Mutations in a minibinder directed at a bacterial sigma factor

The target was an RNA polymerase sigma factor from Bacillales, possibly a single domain of it: MQDTIDYEARIKAIYREHYRDVYQYLYYFTGKREHAEDLTQEVFIRVLNALGRYEERSSVKTWILHIAKHVAIDDYRKRRVQTLFGMELLKGLPSLLGRPEAELVSKEEQLEIEQAMQKMKPHQRNVLILRGIKAYSIRETAEILGTSEAKIRVDFHRATKELKKVLHVDWIGGLANEYSK

The starting design was a 67-residue helical minibinder: MSLEELFEEVLEKFNKGDADDGFYAFLELKKEYRKYVKKGLIDDDLKKLYETARKAFKQAFRKKRKQ

Predicted complex (target, then binder):
Amino acid sequence: MQDTIDYEARIKAIYREHYRDVYQYLYYFTGKREHAEDLTQEVFIRVLNALGRYEERSSVKTWILHIAKHVAIDDYRKRRVQTLFGMELLKGLPSLLGRPEAELVSKEEQLEIEQAMQKMKPHQRNVLILRGIKAYSIRETAEILGTSEAKIRVDFHRATKELKKVLHVDWIGGLANEYSK
Amino acid sequence: MSLEELFEEVLEKFNKGDADDGFYAFLELKKEYRKYVKKGLIDDDLKKLYETARKAFKQAFRKKRKQ
Repeated sequence: MQDTIDYEARIKAIYREHYRDVYQYLYYFTGKREHAEDLTQEVFIRVLNALGRYEERSSVKTWILHIAKHVAIDDYRKRRVQTLFGMELLKGLPSLLGRPEAELVSKEEQLEIEQAMQKMKPHQRNVLILRGIKAYSIRETAEILGTSEAKIRVDFHRATKELKKVLHVDWIGGLANEYSK
Repeated sequence: MSLEELFEEVLEKFNKGDADDGFYAFLELKKEYRKYVKKGLIDDDLKKLYETARKAFKQAFRKKRKQ
């Protein structure tokens, strides 16, 4: 009796405390508001099913974001298979309408970065989001992504270089000069 | 609990403004709905009930996210 109440209360507390971080991660990963909302639901269903096996080897935050990373990758793989079988989806560009609450340097610059990330491989995108946008520690990022801290340091450096290349490739001629600053 | 009972619980919780309880009830509804889909037990009426609950959840989730 009491165990069931404690379990439900714990899930509600986890949702209340962490849903924003999960949604923000999934929004930056997918670039689409409704898509991120659907994946956030999936994360918390997995949390519901997995909480009894959570061994507290990591913080609740890194544990949930690890689940969110798997949800994101599973969805990416599923969508990639659909594309290969001719069930192509129009690739939507990120839009300011679907953004989490604004922490903008510039709306235009933020949108360009988000669009560039959508052209990058999922692992590079994840490292940029967790280290660059969410400012999680190297240790937290390594725990979330299931890899070493040394690999995160290397991968972040590489991911920032790839981001810069993608931004430059998107612009040709004088238009790129206007946005170089 | 039946899908219809879970659906009613979701709507009751959201109508009362119990967003956390509504969230939990919706997770249980979605989990049970998936079992019915796998068993081929879903008809058009159950689909409509589920979509109504899903829209209520999305509306409450978006309201809470903006706060």

The site lay on helices between target residues E8 and N49. It offered aromatic and aliphatic surface (I11, Y15, Y19, Y23, F44, I45, L48), basic groups (K12, R16, R20, R33), acidic groups (E8, E34, E37, D38, E42) and neutral polar ones (T40, Q41, N49). Every structure and outcome below reflects a computed view of the interface, and none was measured in a laboratory. Each candidate was made from the running best and compared with it, beginning with the starting design, which could not be placed reliably on the target.

1. The first candidate carried F23Y in binder helix 2, where the phenylalanine had no assignable contacts. With F23Y, it was predicted to be a poorer binder than the running best. Its placement remained uncertain, so no contact could explain the cost of the added hydroxyl.

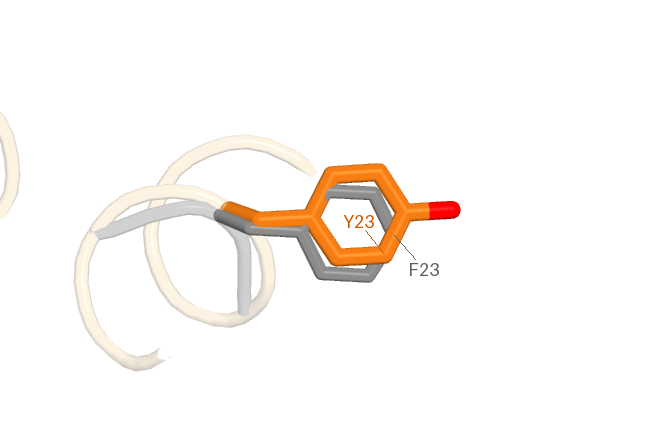
F23Y, with the old binder laid onto the new pose and no target residue near enough to draw; close-ups show old side chains in gray, new ones in orange and target residues in blue. Here and below, any dashes link polar atoms that lie close in one sampled model; the text goes by what most predictions agree on, which may be fewer bonds.

2. D20E lengthened an acidic side chain in binder helix 2 that had no known partner. It would seem from the prediction that D20E left affinity for the target lower. The charge was unchanged, and without a dependable pose the cause stayed open.

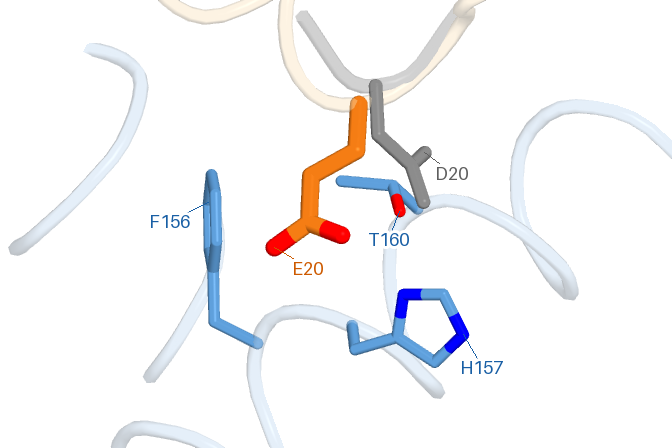
D20E, with the old binder laid onto the new pose, beside target F156, H157 and T160.

3. F23H replaced the same unplaced phenylalanine with a smaller, polar ring. Within the binder, this change decreased the predicted affinity for the target. No reliable pose emerged, although the two results at position 23 hinted that it preferred a nonpolar ring.

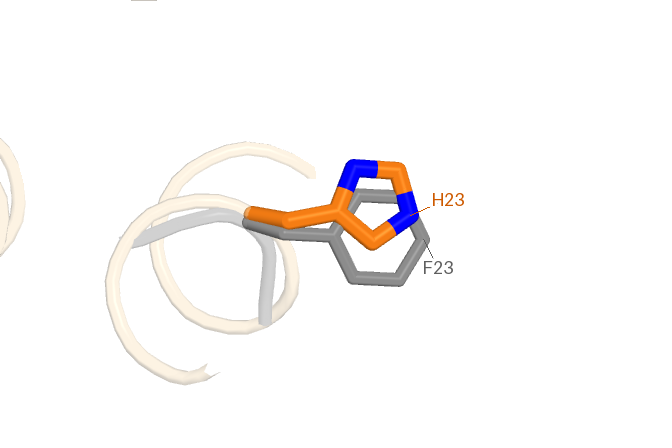
F23H, with the old binder laid onto the new pose and no target residue within drawing range.

4. K64N removed a positive charge near the end of binder helix 3, where the lysine's contacts were undefined. Introducing K64N was expected to leave binding about the same. The binder still lacked a settled position, and the starting design remained the running best.

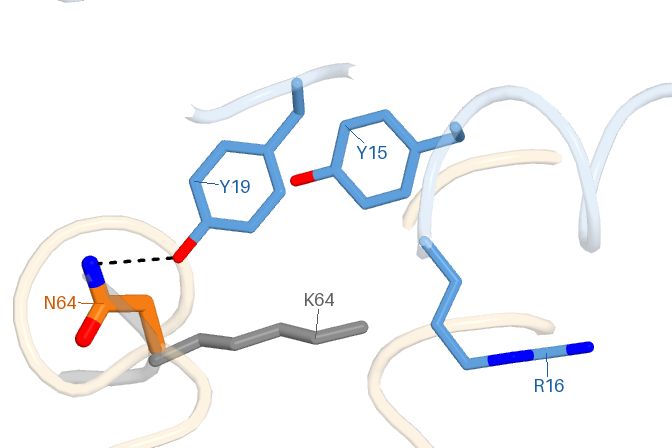
K64N with target Y15, R16 and Y19.

5. F61L exchanged an aromatic residue of binder helix 3, also without established contacts, for a smaller aliphatic one. F61L seemed to diminish the computed affinity. Lost ring surface may have mattered, but no trustworthy pose was available to show it.

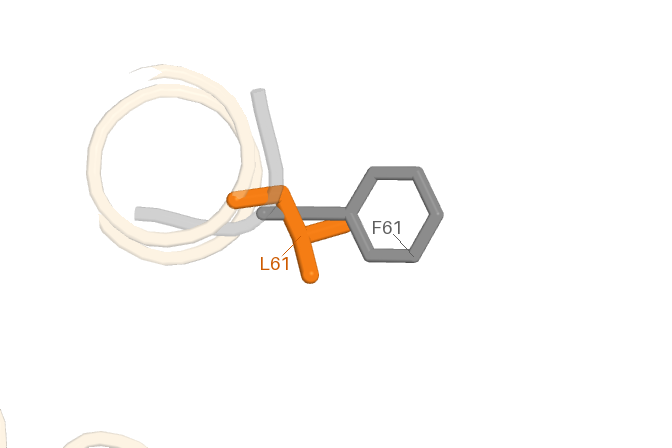
F61L, with the old binder laid onto the new pose and no target residue close enough to appear.

6. R54Y put an aromatic ring in binder helix 3 in place of an arginine with no identifiable partner. The candidate was predicted to bind less well than the running best. It too could not be placed, which left the result unexplained.

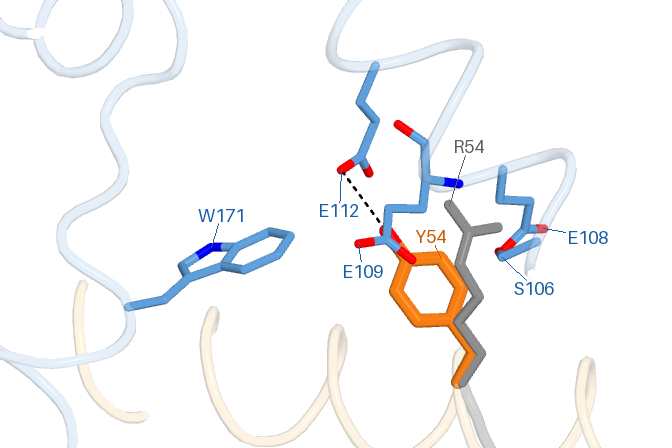
R54Y, with the old binder laid onto the new pose, beside target S106, E108, E109, E112 and W171.

7. R65L replaced an arginine near the end of binder helix 3, likewise without defined contacts, with a hydrophobic residue. The mutation appeared to leave predicted affinity higher, and the candidate became the running best. The binder now adopted a credible pose, with L65 resting against target Y19 and Y23 and making a backbone hydrogen bond to target R20. Leucine probably suited the two rings better than a positive side chain did so close to a target arginine.

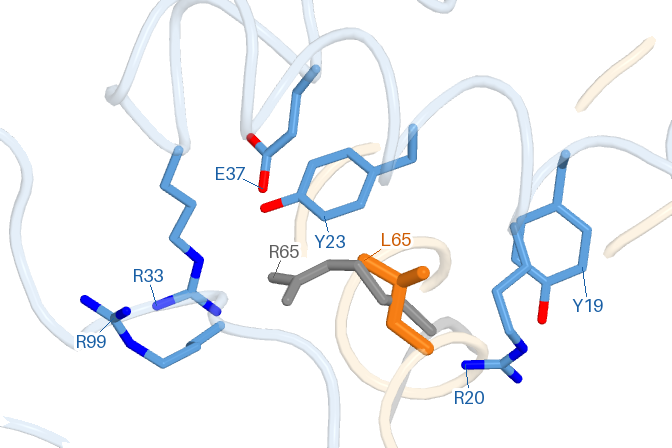
R65L with target Y19, R20, Y23, R33, E37 and R99.

8. L65M substituted a longer, more flexible side chain for the leucine lying on target Y19 and Y23. The change did not appreciably alter the modelled affinity, and leucine was retained. Methionine kept the existing contacts and also packed against target R20. Elsewhere, binder Y24 reached target I11, while binder L27 lost target I45. Either hydrophobic residue apparently served the tyrosine patch.

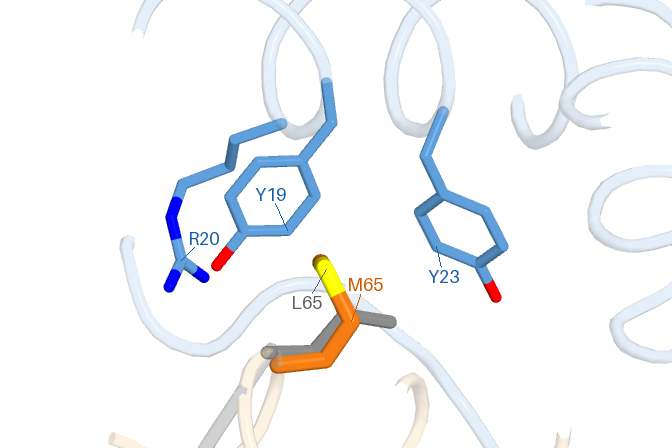
L65M with target Y19, R20 and Y23.

9. K64E reversed the charge of a binder residue that packed against target Y19 and made backbone hydrogen bonds to target Y19 and R20. Introducing K64E was predicted to raise binding, and it was carried forward. Glutamate preserved those contacts and added a salt bridge to target R16, while binder Y24 gained contact with target I11. An acid plausibly complemented this basic stretch, whereas the earlier asparagine, tried before the binder had a pose, had only removed a charge.

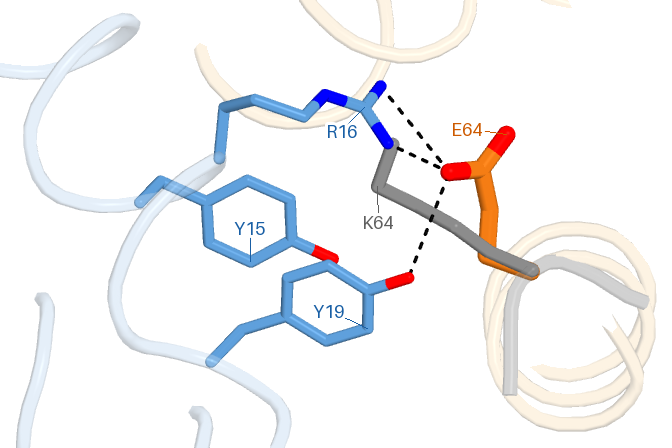
K64E with target Y15, R16 and Y19.

10. This candidate combined I42V, in a binder loop, with K58R and Q59K in helix 3. Of the old residues, only K58 touched the target consistently, packing and forming a salt bridge with target E34. The set seemed to enhance predicted affinity, and all three mutations were kept. R58 lay against and paired with both target E34 and E37, while binder V42 and K59 made no lasting contact. Arginine's broad charged group may have helped by spanning neighbouring acids, but no mutation was tested alone.

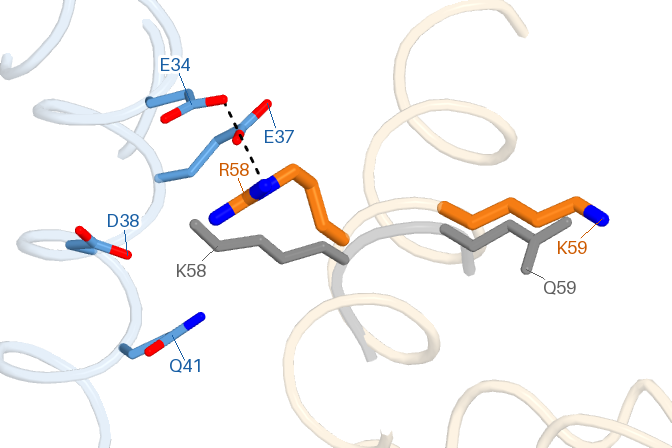
K58R and Q59K with target E34, E37, D38 and Q41.

11. F23Y was made in the running best, where binder F23 lay against target Y15 and F44. The candidate was predicted to be a far poorer binder. The tyrosine kept target Y15 but lost F44, and binder E64 lost its backbone hydrogen bond to target Y19. The hydroxyl probably fitted badly against this largely nonpolar surface, consistent with the earlier tyrosine and histidine results.

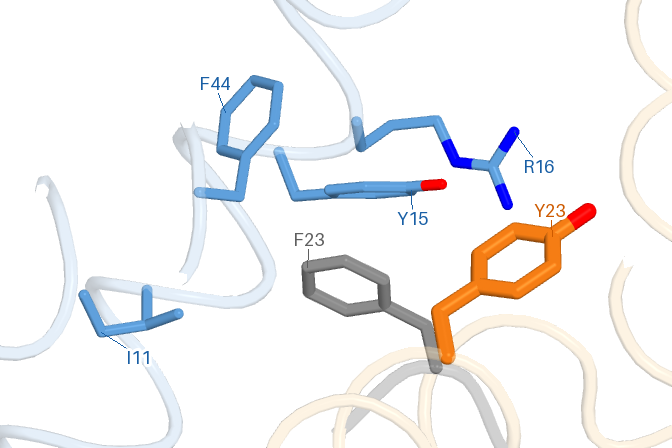
F23Y with target I11, Y15, R16 and F44.

12. F57Y added a hydroxyl to a ring in binder helix 3 that packed against target Q41. It would seem that F57Y left the computed affinity higher, and the candidate became the running best. Y57 stayed against target Q41 and formed a hydrogen bond to target Y15, so this hydroxyl had a partner, which may explain the gain. Binder D21 also moved away from the like charge of target E8, although binder F23 lost contact with target F44.

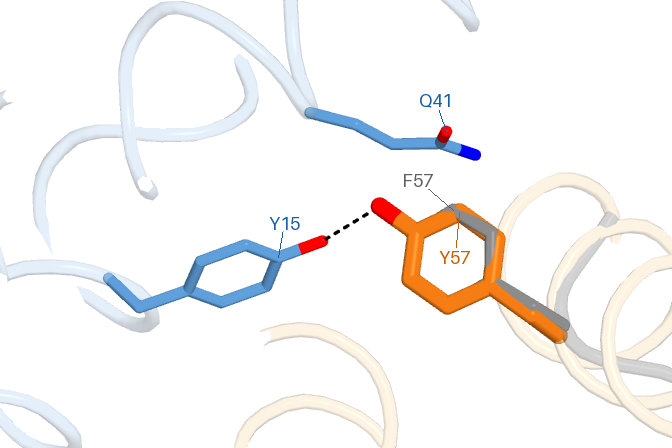
F57Y with target Y15 and Q41.

13. F23Y, Y24L and R54L were introduced together. Binder F23 had rested on target Y15, binder Y24 on target E8, I11 and K12, and binder R54 had only grazed target D38. The changes greatly decreased the predicted affinity, and the binder no longer had a dependable pose. F23Y had already been costly alone, so the effects of the two leucines could not be judged.

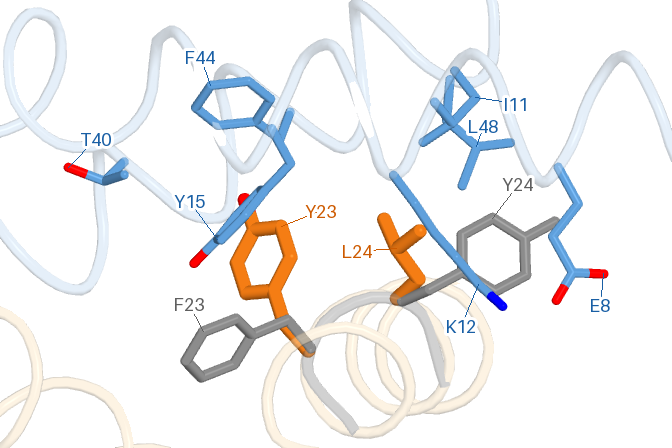
Y24L and F23Y, with the variant laid onto the earlier design's pose, beside target E8, I11, K12, Y15, T40, F44 and L48.

14. F23Y was tested alone in the design carrying Y57, where binder F23 touched only target Y15. Introducing it was expected to lower binding sharply. The pose became uncertain, so this mutation was enough by itself to produce a collapse like the preceding one. Because the phenylalanine no longer touched target F44, losing that contact could not be the whole explanation; intolerance of a polar ring seemed more likely.

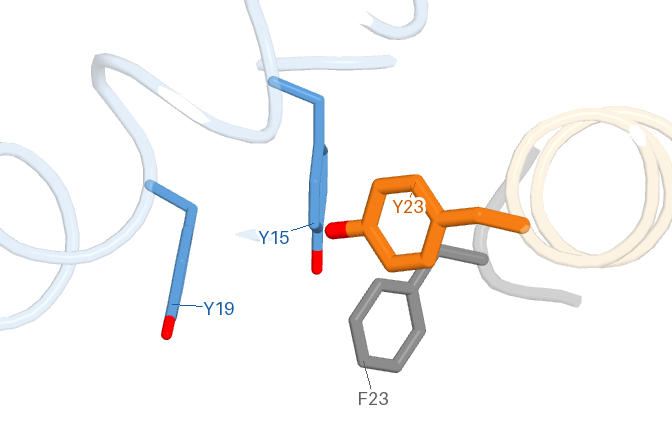
F23Y, with the variant laid onto the earlier design's pose, beside target Y15 and Y19.

15. F26L reduced a side chain in binder helix 2 that lay against target Q41. F26L seemed to diminish the modelled affinity greatly. Leucine still touched target Q41, and binder F23 regained target F44, but binder R58 lost its salt bridge to target E37 and binder D21 approached the like-charged target E8. These distant changes suggested that the larger ring helped to hold the binder's helices in position.

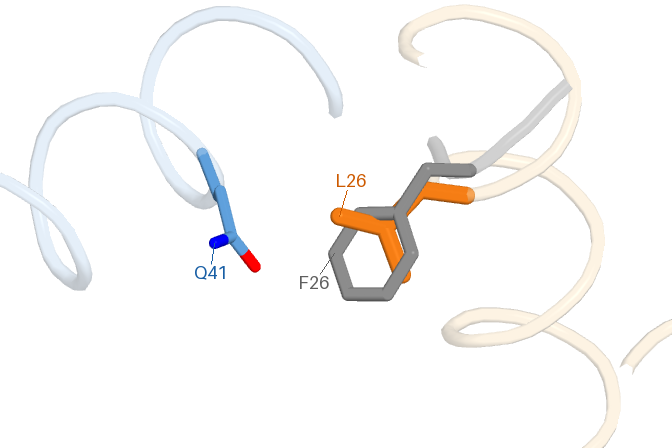
F26L with target Q41.

16. F23Y, Y24L and R34Q were combined in binder helix 2. The old residues had, respectively, packed against target Y15, covered target E8, I11 and K12, and formed a salt bridge with target E42. The candidate was predicted to bind far less well than the running best. The new tyrosine kept target Y15, the leucine lost target I11, and the glutamine made only a hydrogen bond to target E42. Binder K30 took up a salt bridge to that acid, but binder R58 lost its packing on target E34 and its bridge to target E37. F23Y could have accounted for the decline, leaving the other mutations' roles unresolved.

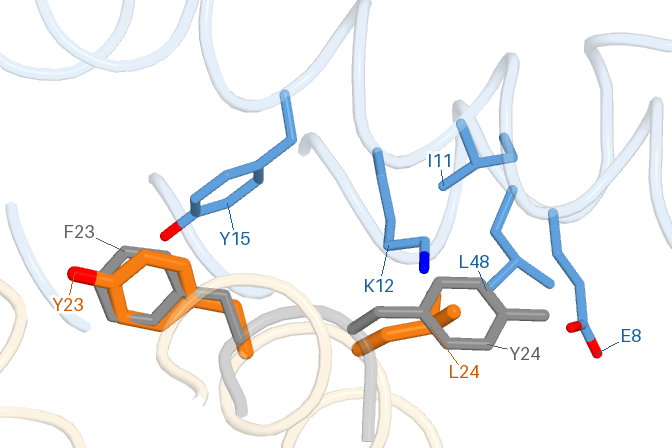
Y24L and F23Y with target E8, I11, K12, Y15 and L48.

The best design overall was candidate 12, which carried I42V, F57Y, K58R, Q59K, K64E and R65L. It had a well-defined modelled interface and was predicted to bind far better than the starting design.

Its sequence was: MSLEELFEEVLEKFNKGDADDGFYAFLELKKEYRKYVKKGLVDDDLKKLYETARKAYRKAFRKELKQ

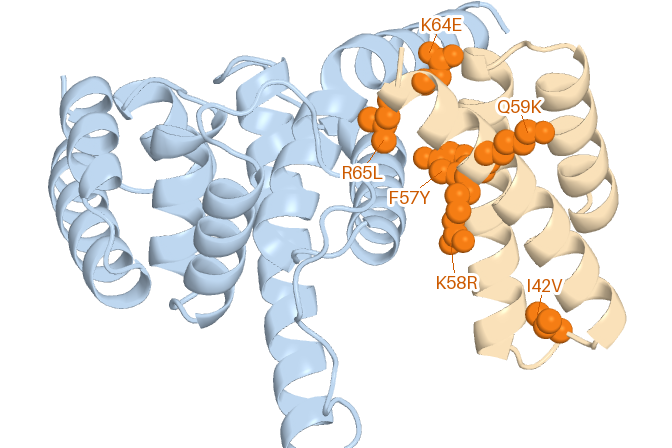
The whole final complex, with the target in pale blue, the binder in pale orange and side chains that differ from the start as orange spheres.

The predictions favored an interface carried by binder helices 2 and 3, with nonpolar side chains on the target's aromatic surface. They called for leucine or methionine at binder position 65 against target Y19 and Y23, and phenylalanine at 23 against target Y15. Binder F61 lay across all three target tyrosines, while binder Y24 covered target I11 and binder L27 covered target F44 and I45. Beside target Q41, the preferred binder residues were phenylalanine at 26 and tyrosine at 57, whose hydroxyl reached target Y15.

Around this core, the predictions favored complementary charge. Binder D20 and D21 paired with target R16 and K12, and glutamate was preferred at binder position 64, although its own bridge to target R16 was absent from the final model. On the acidic side, binder R34 met target E42, binder R58 met target E34 and E37, and binder R62 met target E37 despite lying near target R33. The choices to avoid were a polar ring at binder position 23, leucine in place of the ring at 26, and positive charge at 64 or 65. The evidence against D20E, R54Y and F61L was weaker, since it came from designs that could not be placed on the target.